# Tuning a minibinder against a Blastocystis ubiquitin-like domain

The starting design is an 88-residue minibinder that lays its helices 2 and 4 against the strands and loops of a ubiquitin-like domain-containing protein from Blastocystis.

Target sequence: MHITAKYFDNVYEFDVEPSDWLLSLKKKISAVTHLATDEVQIMIGDKILHLEKKLSYYGIEEGTELYVFKKKTV

Starting design: SNHLSSAHASLPERQAGMNVMQDKIDRLLATIEREGDVDGREAGRREVARFAKENGMSPSELKLGNLIFNAKFKIVEAKILARRAAAQ

Computed backbone of the complex, before any changes:
Amino acid sequence: MHITAKYFDNVYEFDVEPSDWLLSLKKKISAVTHLATDEVQIMIGDKILHLEKKLSYYGIEEGTELYVFKKKTV
Amino acid sequence: SNHLSSAHASLPERQAGMNVMQDKIDRLLATIEREGDVDGREAGRREVARFAKENGMSPSELKLGNLIFNAKFKIVEAKILARRAAAQ
Repeated sequence: MHITAKYFDNVYEFDVEPSDWLLSLKKKISAVTHLATDEVQIMIGDKILHLEKKLSYYGIEEGTELYVFKKKTV
Repeated sequence: SNHLSSAHASLPERQAGMNVMQDKIDRLLATIEREGDVDGREAGRREVARFAKENGMSPSELKLGNLIFNAKFKIVEAKILARRAAAQ
């Protein structure tokens, strides 16, 4: 299934499966945004996604639009 | 270097601004949680909007700030309600 993730004004596209882990998607986003994997935070609507869940847990489907932000650091 | 208005801020500057927004959100939510203010969502959202305006944040940055605030407020609201139930 085809989904998008938006990081500021940049939109990135991914081909994923419902059985994929959020950690796997997080790593893909890390690669394209150049954020460290532990700095990547993913949202669907106003829900922050946890890395130890499958995409299907959050109802991610064809055409789902995700938001990305960098976890603030000290 | 960024010599233009805040509408053309560099990615590092925008990220620094979003870091400060996240800190503001955390402080708002800490107060809401401490005071048990289950009705504080709208007032908190107004503070996020005011902060974004004061710091020249873009509409997309404000949208993200709102999403983060909403997500974290739901968690704080659940904690307040659980605390009230435990005090029964």

Helix 2 reaches from the target's Tyr7, Phe8 and Asp9 to its Phe69, Lys70 and Lys72. Helix 4 also touches Phe8 and Phe69, and covers the target's Met43, Asp46, Ile48 and Tyr67.

All structures and binding changes here are computed, not measured. Each design is compared with the working design, the best so far, which is initially the starting one. Swaps always refer to binder residues.

## 1. Q22E/E61R

Were the binder to carry Q22E/E61R, how would it fare?

Result: Likely worse, by prediction. Binder Gln22 packs on the target's Phe69 and Lys72 and hydrogen-bonds to the Lys70 backbone, while binder Glu61 touches target Phe8. The variant cannot be placed reliably. A charge beside Phe69 may be costly, but either swap could be responsible.

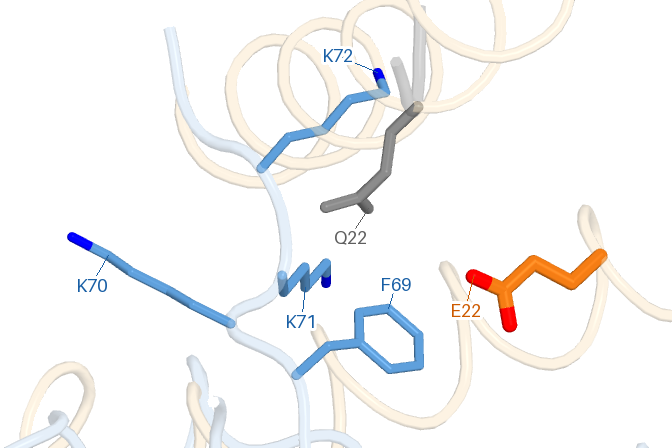
Q22E, overlaid on the earlier pose near target Phe69 and Lys72, with the old side chain gray, the new orange and target residues blue. Each close-up shows one of several predicted models, with close polar atoms joined by dashes; the text goes by what most predictions agree on, which may be fewer bonds.

## 2. N19Y/L67I

How does N19Y/L67I affect binding?

Result: It is predicted to underperform the working design. Binder Asn19 rests on target Lys72, and binder Leu67 on target Met43, Asp46 and Tyr67. No dependable pose emerges. Tyrosine's bulk or isoleucine's branching near the backbone might spoil the fit.

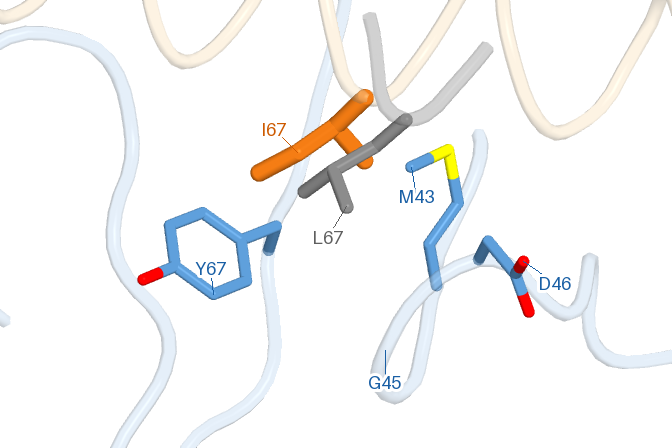
L67I beside target Met43, Asp46 and Tyr67.

## 3. L11M/Q22M

Suppose someone swaps in L11M/Q22M. Is that an upgrade?

Result: Yes, a predicted upgrade, and it becomes the working design. Binder Met11 keeps leucine's contact with target Phe8. Met22 gives up the backbone hydrogen bond but still packs on target Phe69 and Lys72, and binder Ser60 gains a hydrogen bond to target Asp9. Flexible, nonpolar methionine plausibly suits these aromatic neighbours, though the swaps' contributions cannot be separated.

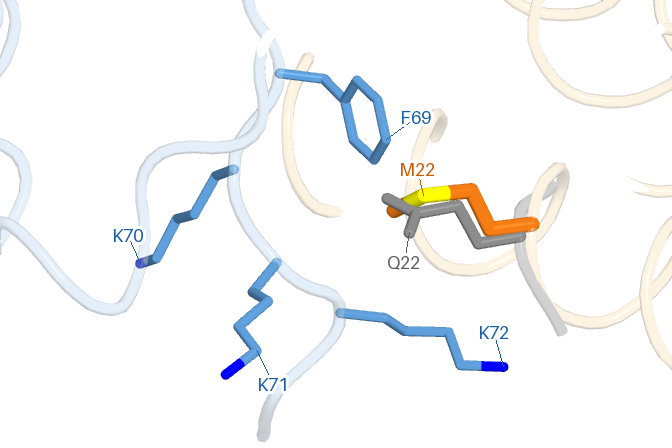
Q22M beside target Phe69 and Lys72.

## 4. S60L/L67Y

How would the binder fare with S60L/L67Y?

Result: Binding is expected to be worse, and the pose is uncertain. Leucine cannot make binder Ser60's hydrogen bond to target Asp9. Tyrosine may also be too large for Leu67's place against target Met43, Asp46 and Tyr67.

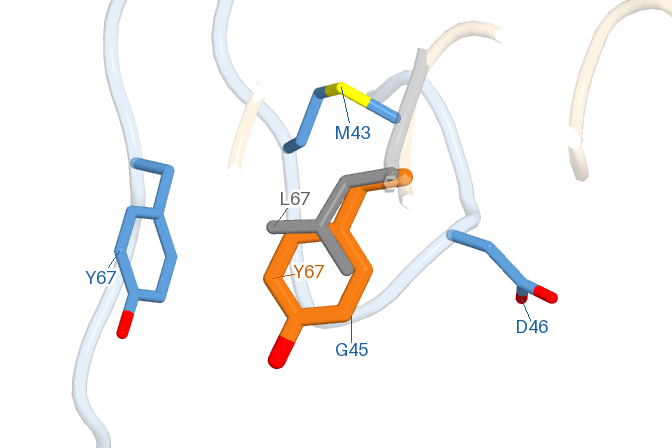
L67Y near target Met43, Asp46 and Tyr67.

## 5. A71R

How does A71R compare with the working design?

Result: It probably underperforms in the model. Binder Ala71 packs on target Ile48, and arginine touches both Ile48 and Asp46. However, binder Lys63 loses its hydrogen bond to target Tyr67, and binder Asn70 leaves Asp46. The long side chain seems to unsettle its neighbours on helix 4.

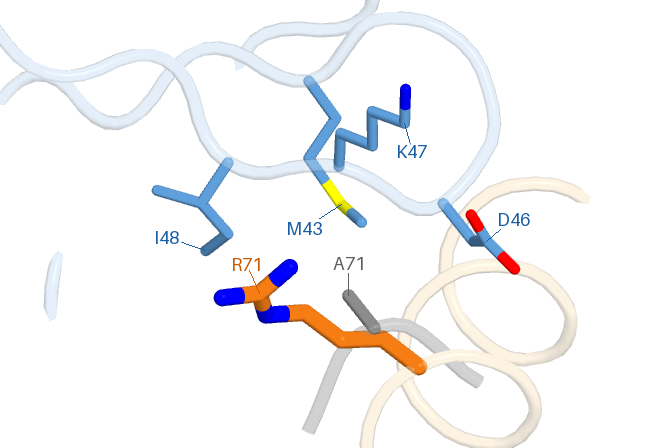
A71R next to target Asp46 and Ile48.

## 6. Q15L/D26E

Would swapping in Q15L/D26E be an upgrade?

Result: No, a large predicted downgrade, with no trustworthy pose. Binder Gln15 lies against target Lys70, and binder Asp26 forms a salt bridge with target Lys72. Leucine removes a polar group beside one lysine, while glutamate's extra length may misplace the charge facing the other.

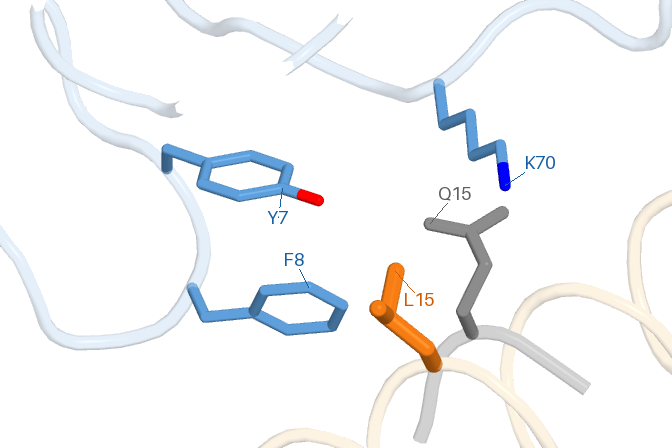
Q15L among target Tyr7, Phe8 and Lys70.

## 7. M11L/L64F

Were the binder to carry M11L/L64F, how would it do?

Result: Far worse, by prediction, and its placement is unresolved. Binder Met11 packs on target Phe8, and Leu64 on target Phe69. Since the starting design sits on the target with Leu11, crowding by the new ring at 64 is the likelier explanation, though unproven.

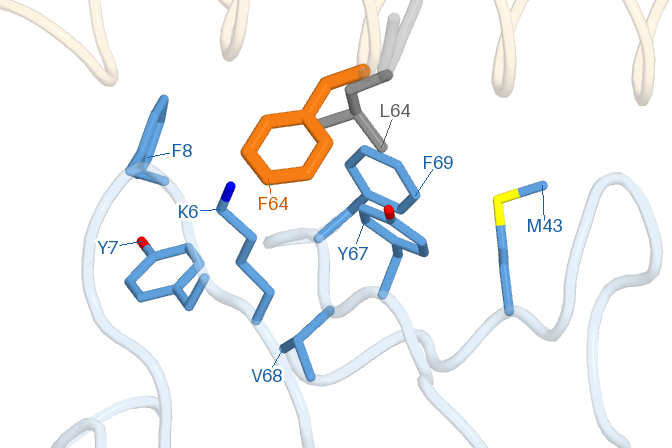
L64F near target Tyr67 and Phe69.

## 8. K72R/K74Y

What does K72R/K74Y do to binding?

Result: It is predicted to weaken it. The binder's own Lys72 packs on target Ile48, and its Lys74 pairs with target Asp46. The variant has no clear pose. Arginine keeps the charge at 72, whereas tyrosine cannot form the salt bridge at 74, a plausible source of the loss.

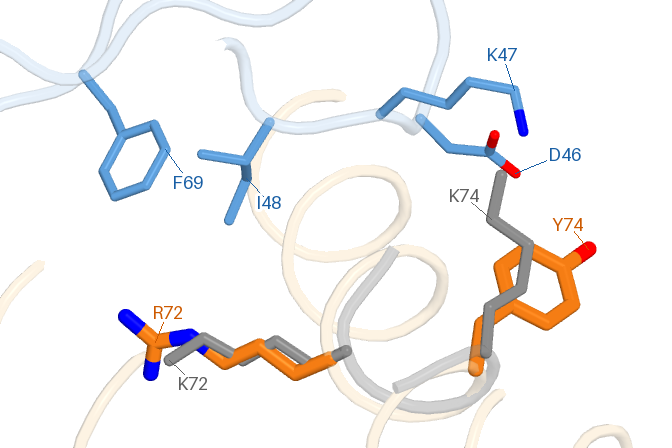
K72R/K74Y near target Asp46 and Ile48.

## 9. R14Q

Suppose R14Q goes in. Is that an improvement?

Result: No, a predicted downgrade. Binder Arg14 packs on target Phe8 and forms a salt bridge with target Asp9. Glutamine is shorter and neutral, and the model cannot settle on a pose, suggesting that the charge pair helps anchor helix 2.

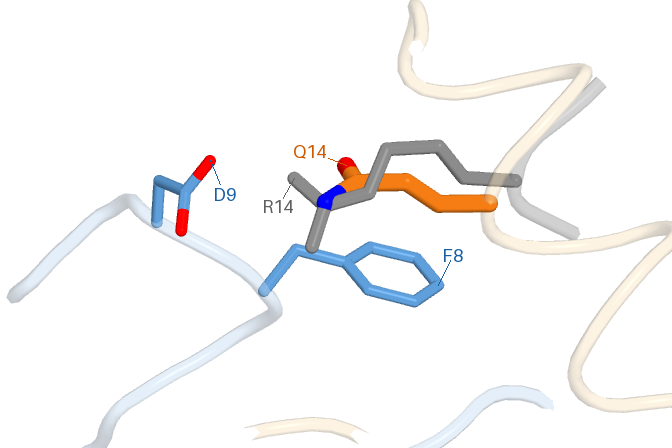
R14Q beside target Phe8 and Asp9.

## 10. M22R

How would a binder carrying M22R fare?

Result: Likely far worse, with no convincing arrangement predicted. Binder Met22 packs on target Phe69 and Lys72. Arginine would bring a positive charge to an aromatic ring flanked by lysines, where repulsion and the cost of shedding water may both count against it.

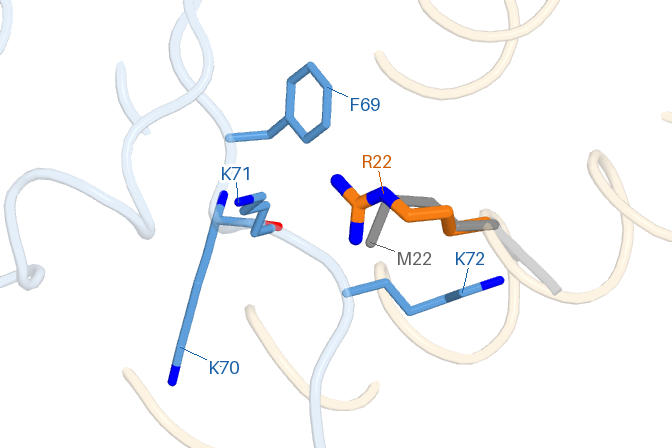
M22R overlaid on the earlier pose, near target Phe69, Lys70 and Lys72.

## 11. N19Q/L67S

How does N19Q/L67S measure up?

Result: It is expected to underperform badly, and the pose is doubtful. Binder Asn19 only grazes target Lys72, while Leu67 covers target Met43, Asp46 and Tyr67. Small, polar serine would probably leave that patch exposed, though Gln19 may contribute too.

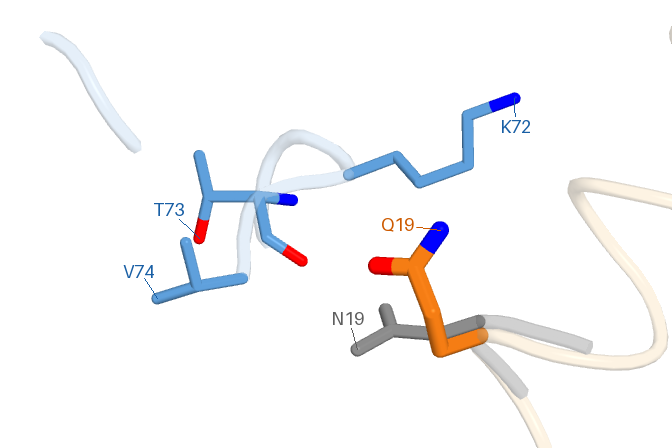
N19Q overlaid on the earlier pose, near target Lys72 and Thr73.

## 12. Q15E/G17A

Suppose someone swaps in Q15E/G17A. Does binding benefit?

Result: Yes, a large predicted upgrade, and this is now the working design. Where binder Gln15 simply packs on target Lys70, Glu15 adds a salt bridge to it, hydrogen-bonds to target Tyr7 and packs on Tyr7 and Phe8. Binder Asn19 gains hydrogen bonds to target Thr73, although Ser60 loses its bond to target Asp9. Neither glycine nor alanine at 17 steadily touches the target, but alanine may stabilize helix 2, so the credit may be shared.

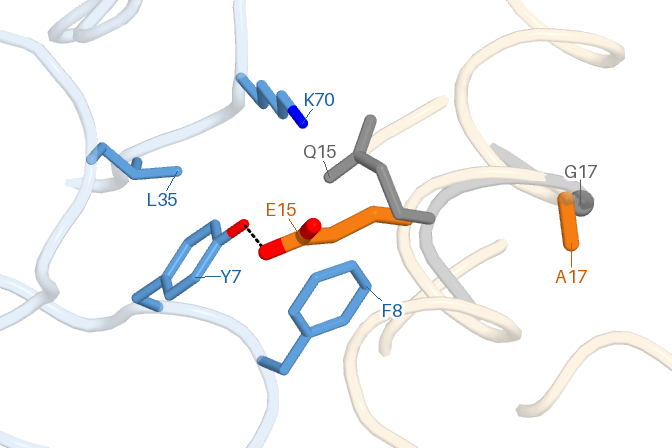
Q15E/G17A with target Tyr7, Phe8 and Lys70.

## 13. R14Q

Were this working design to carry R14Q, how would it fare?

Result: Far worse, by prediction. Binder Gln14 still packs on target Phe8, but the salt bridge to target Asp9 is gone, and binder Asn19 no longer rests on target Lys72. Phe8 packing alone appears insufficient here.

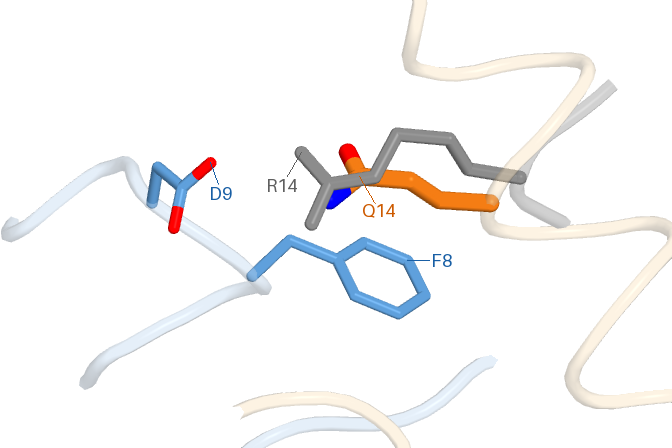
R14Q with target Phe8 and Asp9.

## 14. D26Q

How does D26Q affect the binder?

Result: It probably underperforms by a wide margin in the model. Binder Asp26 pairs with target Lys72, whereas neutral glutamine makes no lasting contact. Binder Asp23 now packs on that lysine, but Asn19 loses both Lys72 and its bond to the target's Thr73 backbone, and Met11 leaves target Tyr7. The acid seems to hold the target's tail in position.

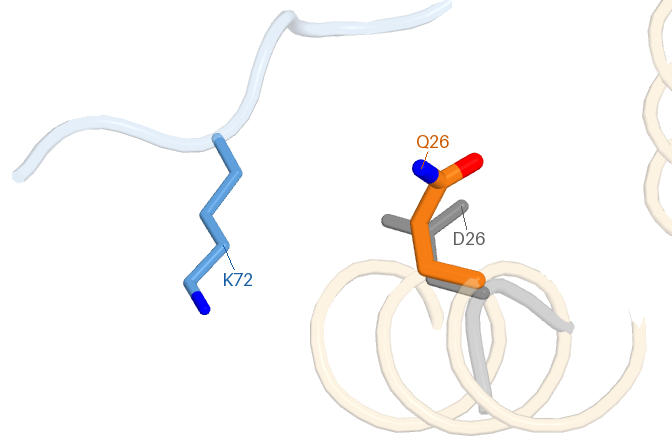
D26Q near target Lys72.

## 15. L64Y/I68L

Would L64Y/I68L be an upgrade?

Result: No, a steep predicted downgrade, without a reliable pose. Binder Leu64 and Ile68 both pack on target Phe69, and Ile68 also meets target Met43. As with Phe64, a ring may overfill the space, although the reshaped side chain at 68 could also matter.

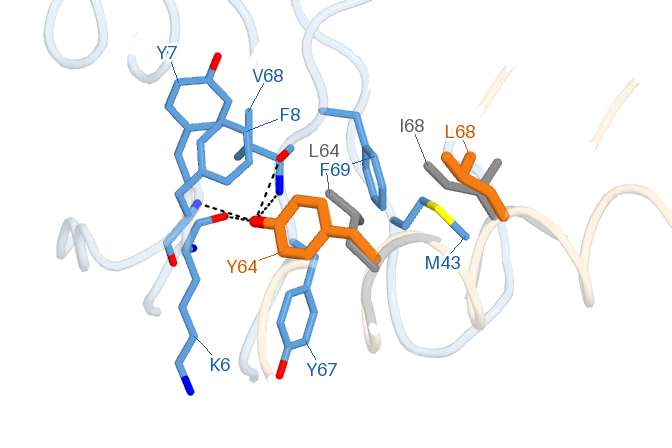
L64Y/I68L near target Met43, Tyr67 and Phe69.

## 16. M22Y

How would the binder do with M22Y?

Result: It is expected to do far worse. Binder Tyr22 keeps methionine's contact with target Phe69 but not with target Lys72. Binder Asp26 loses its salt bridge to that lysine, and Asn19 its hydrogen bonds to target Thr73. The rigid ring probably displaces the tail.

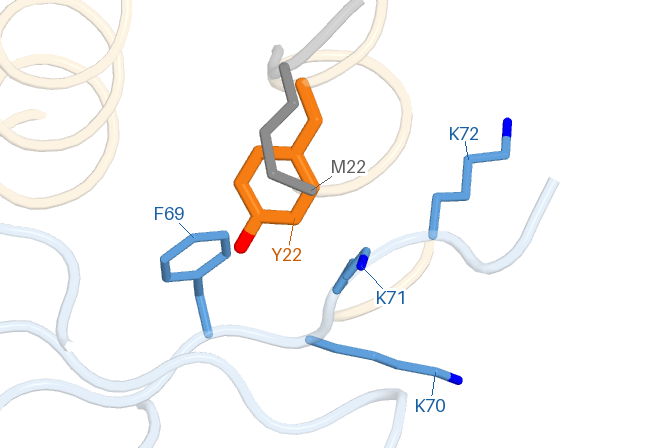
M22Y beside target Phe69 and Lys72.

## 17. E35K

How does E35K compare with the working design?

Result: It is predicted to outperform it, and is carried forward. Neither glutamate nor lysine at this helix 2 position steadily touches the target, and binder Met11 loses its packing on target Tyr7. The contacts do not explain the gain.

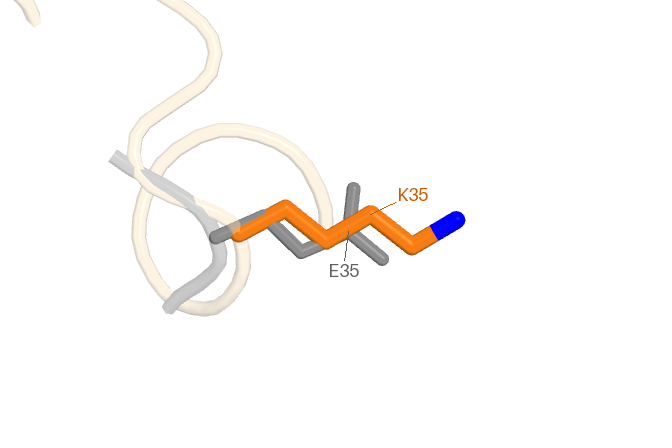
E35K, with no target residue close enough to draw.

## 18. N19D/E61P

Suppose N19D/E61P is swapped in. Is that an upgrade?

Result: No, a large predicted downgrade, and the binder's position is uncertain. Binder Asn19 packs on target Lys72 and hydrogen-bonds to Thr73, while binder Glu61 touches target Phe8. Aspartate lacks asparagine's side-chain hydrogen-bond donor, and proline may distort helix 4. Either could account for the result.

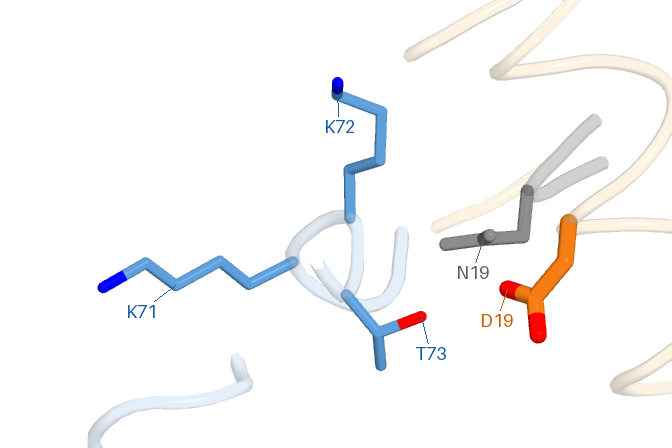
N19D overlaid on the earlier pose, near target Lys72 and Thr73.

## 19. L64M/K74Y

Were the binder to carry L64M/K74Y, how would it fare?

Result: Far worse, by prediction. Binder Met64 keeps leucine's packing on target Phe69 and adds Tyr67. Tyr74 only brushes target Asp46, with which lysine forms a salt bridge, and binder Asn19 loses its bond to the target's Thr73 backbone. The missing charge pair is a plausible cause, though neither swap is tested alone.

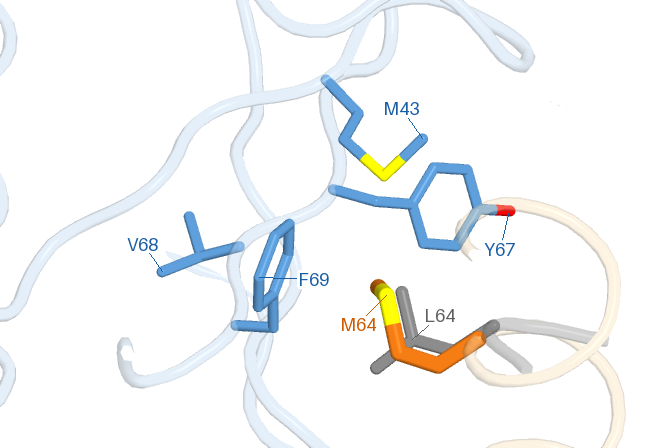
L64M near target Tyr67 and Phe69.

## What this target wants

The best design is design 17, which carries L11M/Q15E/G17A/Q22M/E35K. It has a confidently modelled interface and is predicted to bind far better than the starting design.

Final design: SNHLSSAHASMPEREAAMNVMMDKIDRLLATIERKGDVDGREAGRREVARFAKENGMSPSELKLGNLIFNAKFKIVEAKILARRAAAQ

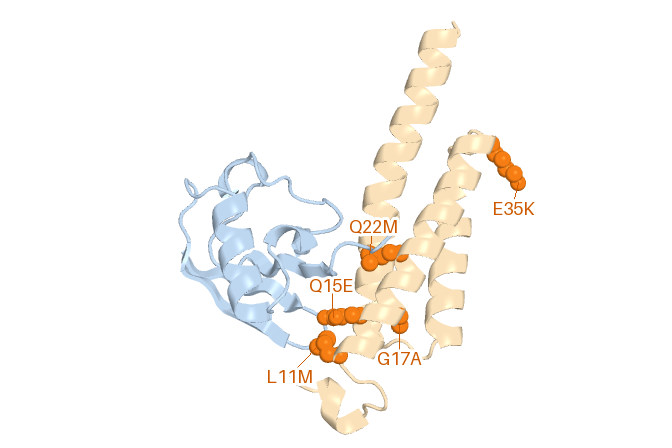
The whole final complex, with the target pale blue, the binder pale orange and side chains that differ from the start as orange spheres.

The predictions favor a nonpolar centre with closely fitted side chains. Binder Met11 and Met18 pack on target Phe8, and binder Met22, Leu64 and Ile68 on target Phe69. Binder Leu67 covers the target's Met43 and Tyr67, while small Ala71 meets its Ile48.

Around this centre, they favor complementary charges: binder Arg14 for target Asp9, Glu15 for target Lys70, Asp23 and Asp26 for target Lys72, and Lys74 for target Asp46. Single swaps support Arg14 and Asp26 most directly. Binder Asn19 adds hydrogen bonds to target Thr73. Away from the interface, Ala17 comes with a predicted gain and Lys35 produces one.

The predictions argue against neutralizing binder positions 14 or 26, placing arginine or tyrosine at 22, and putting arginine at 71. With less certainty, because the swaps come in pairs, they also disfavor rings at 64, replacements for Asn19 or Leu67, and tyrosine at 74.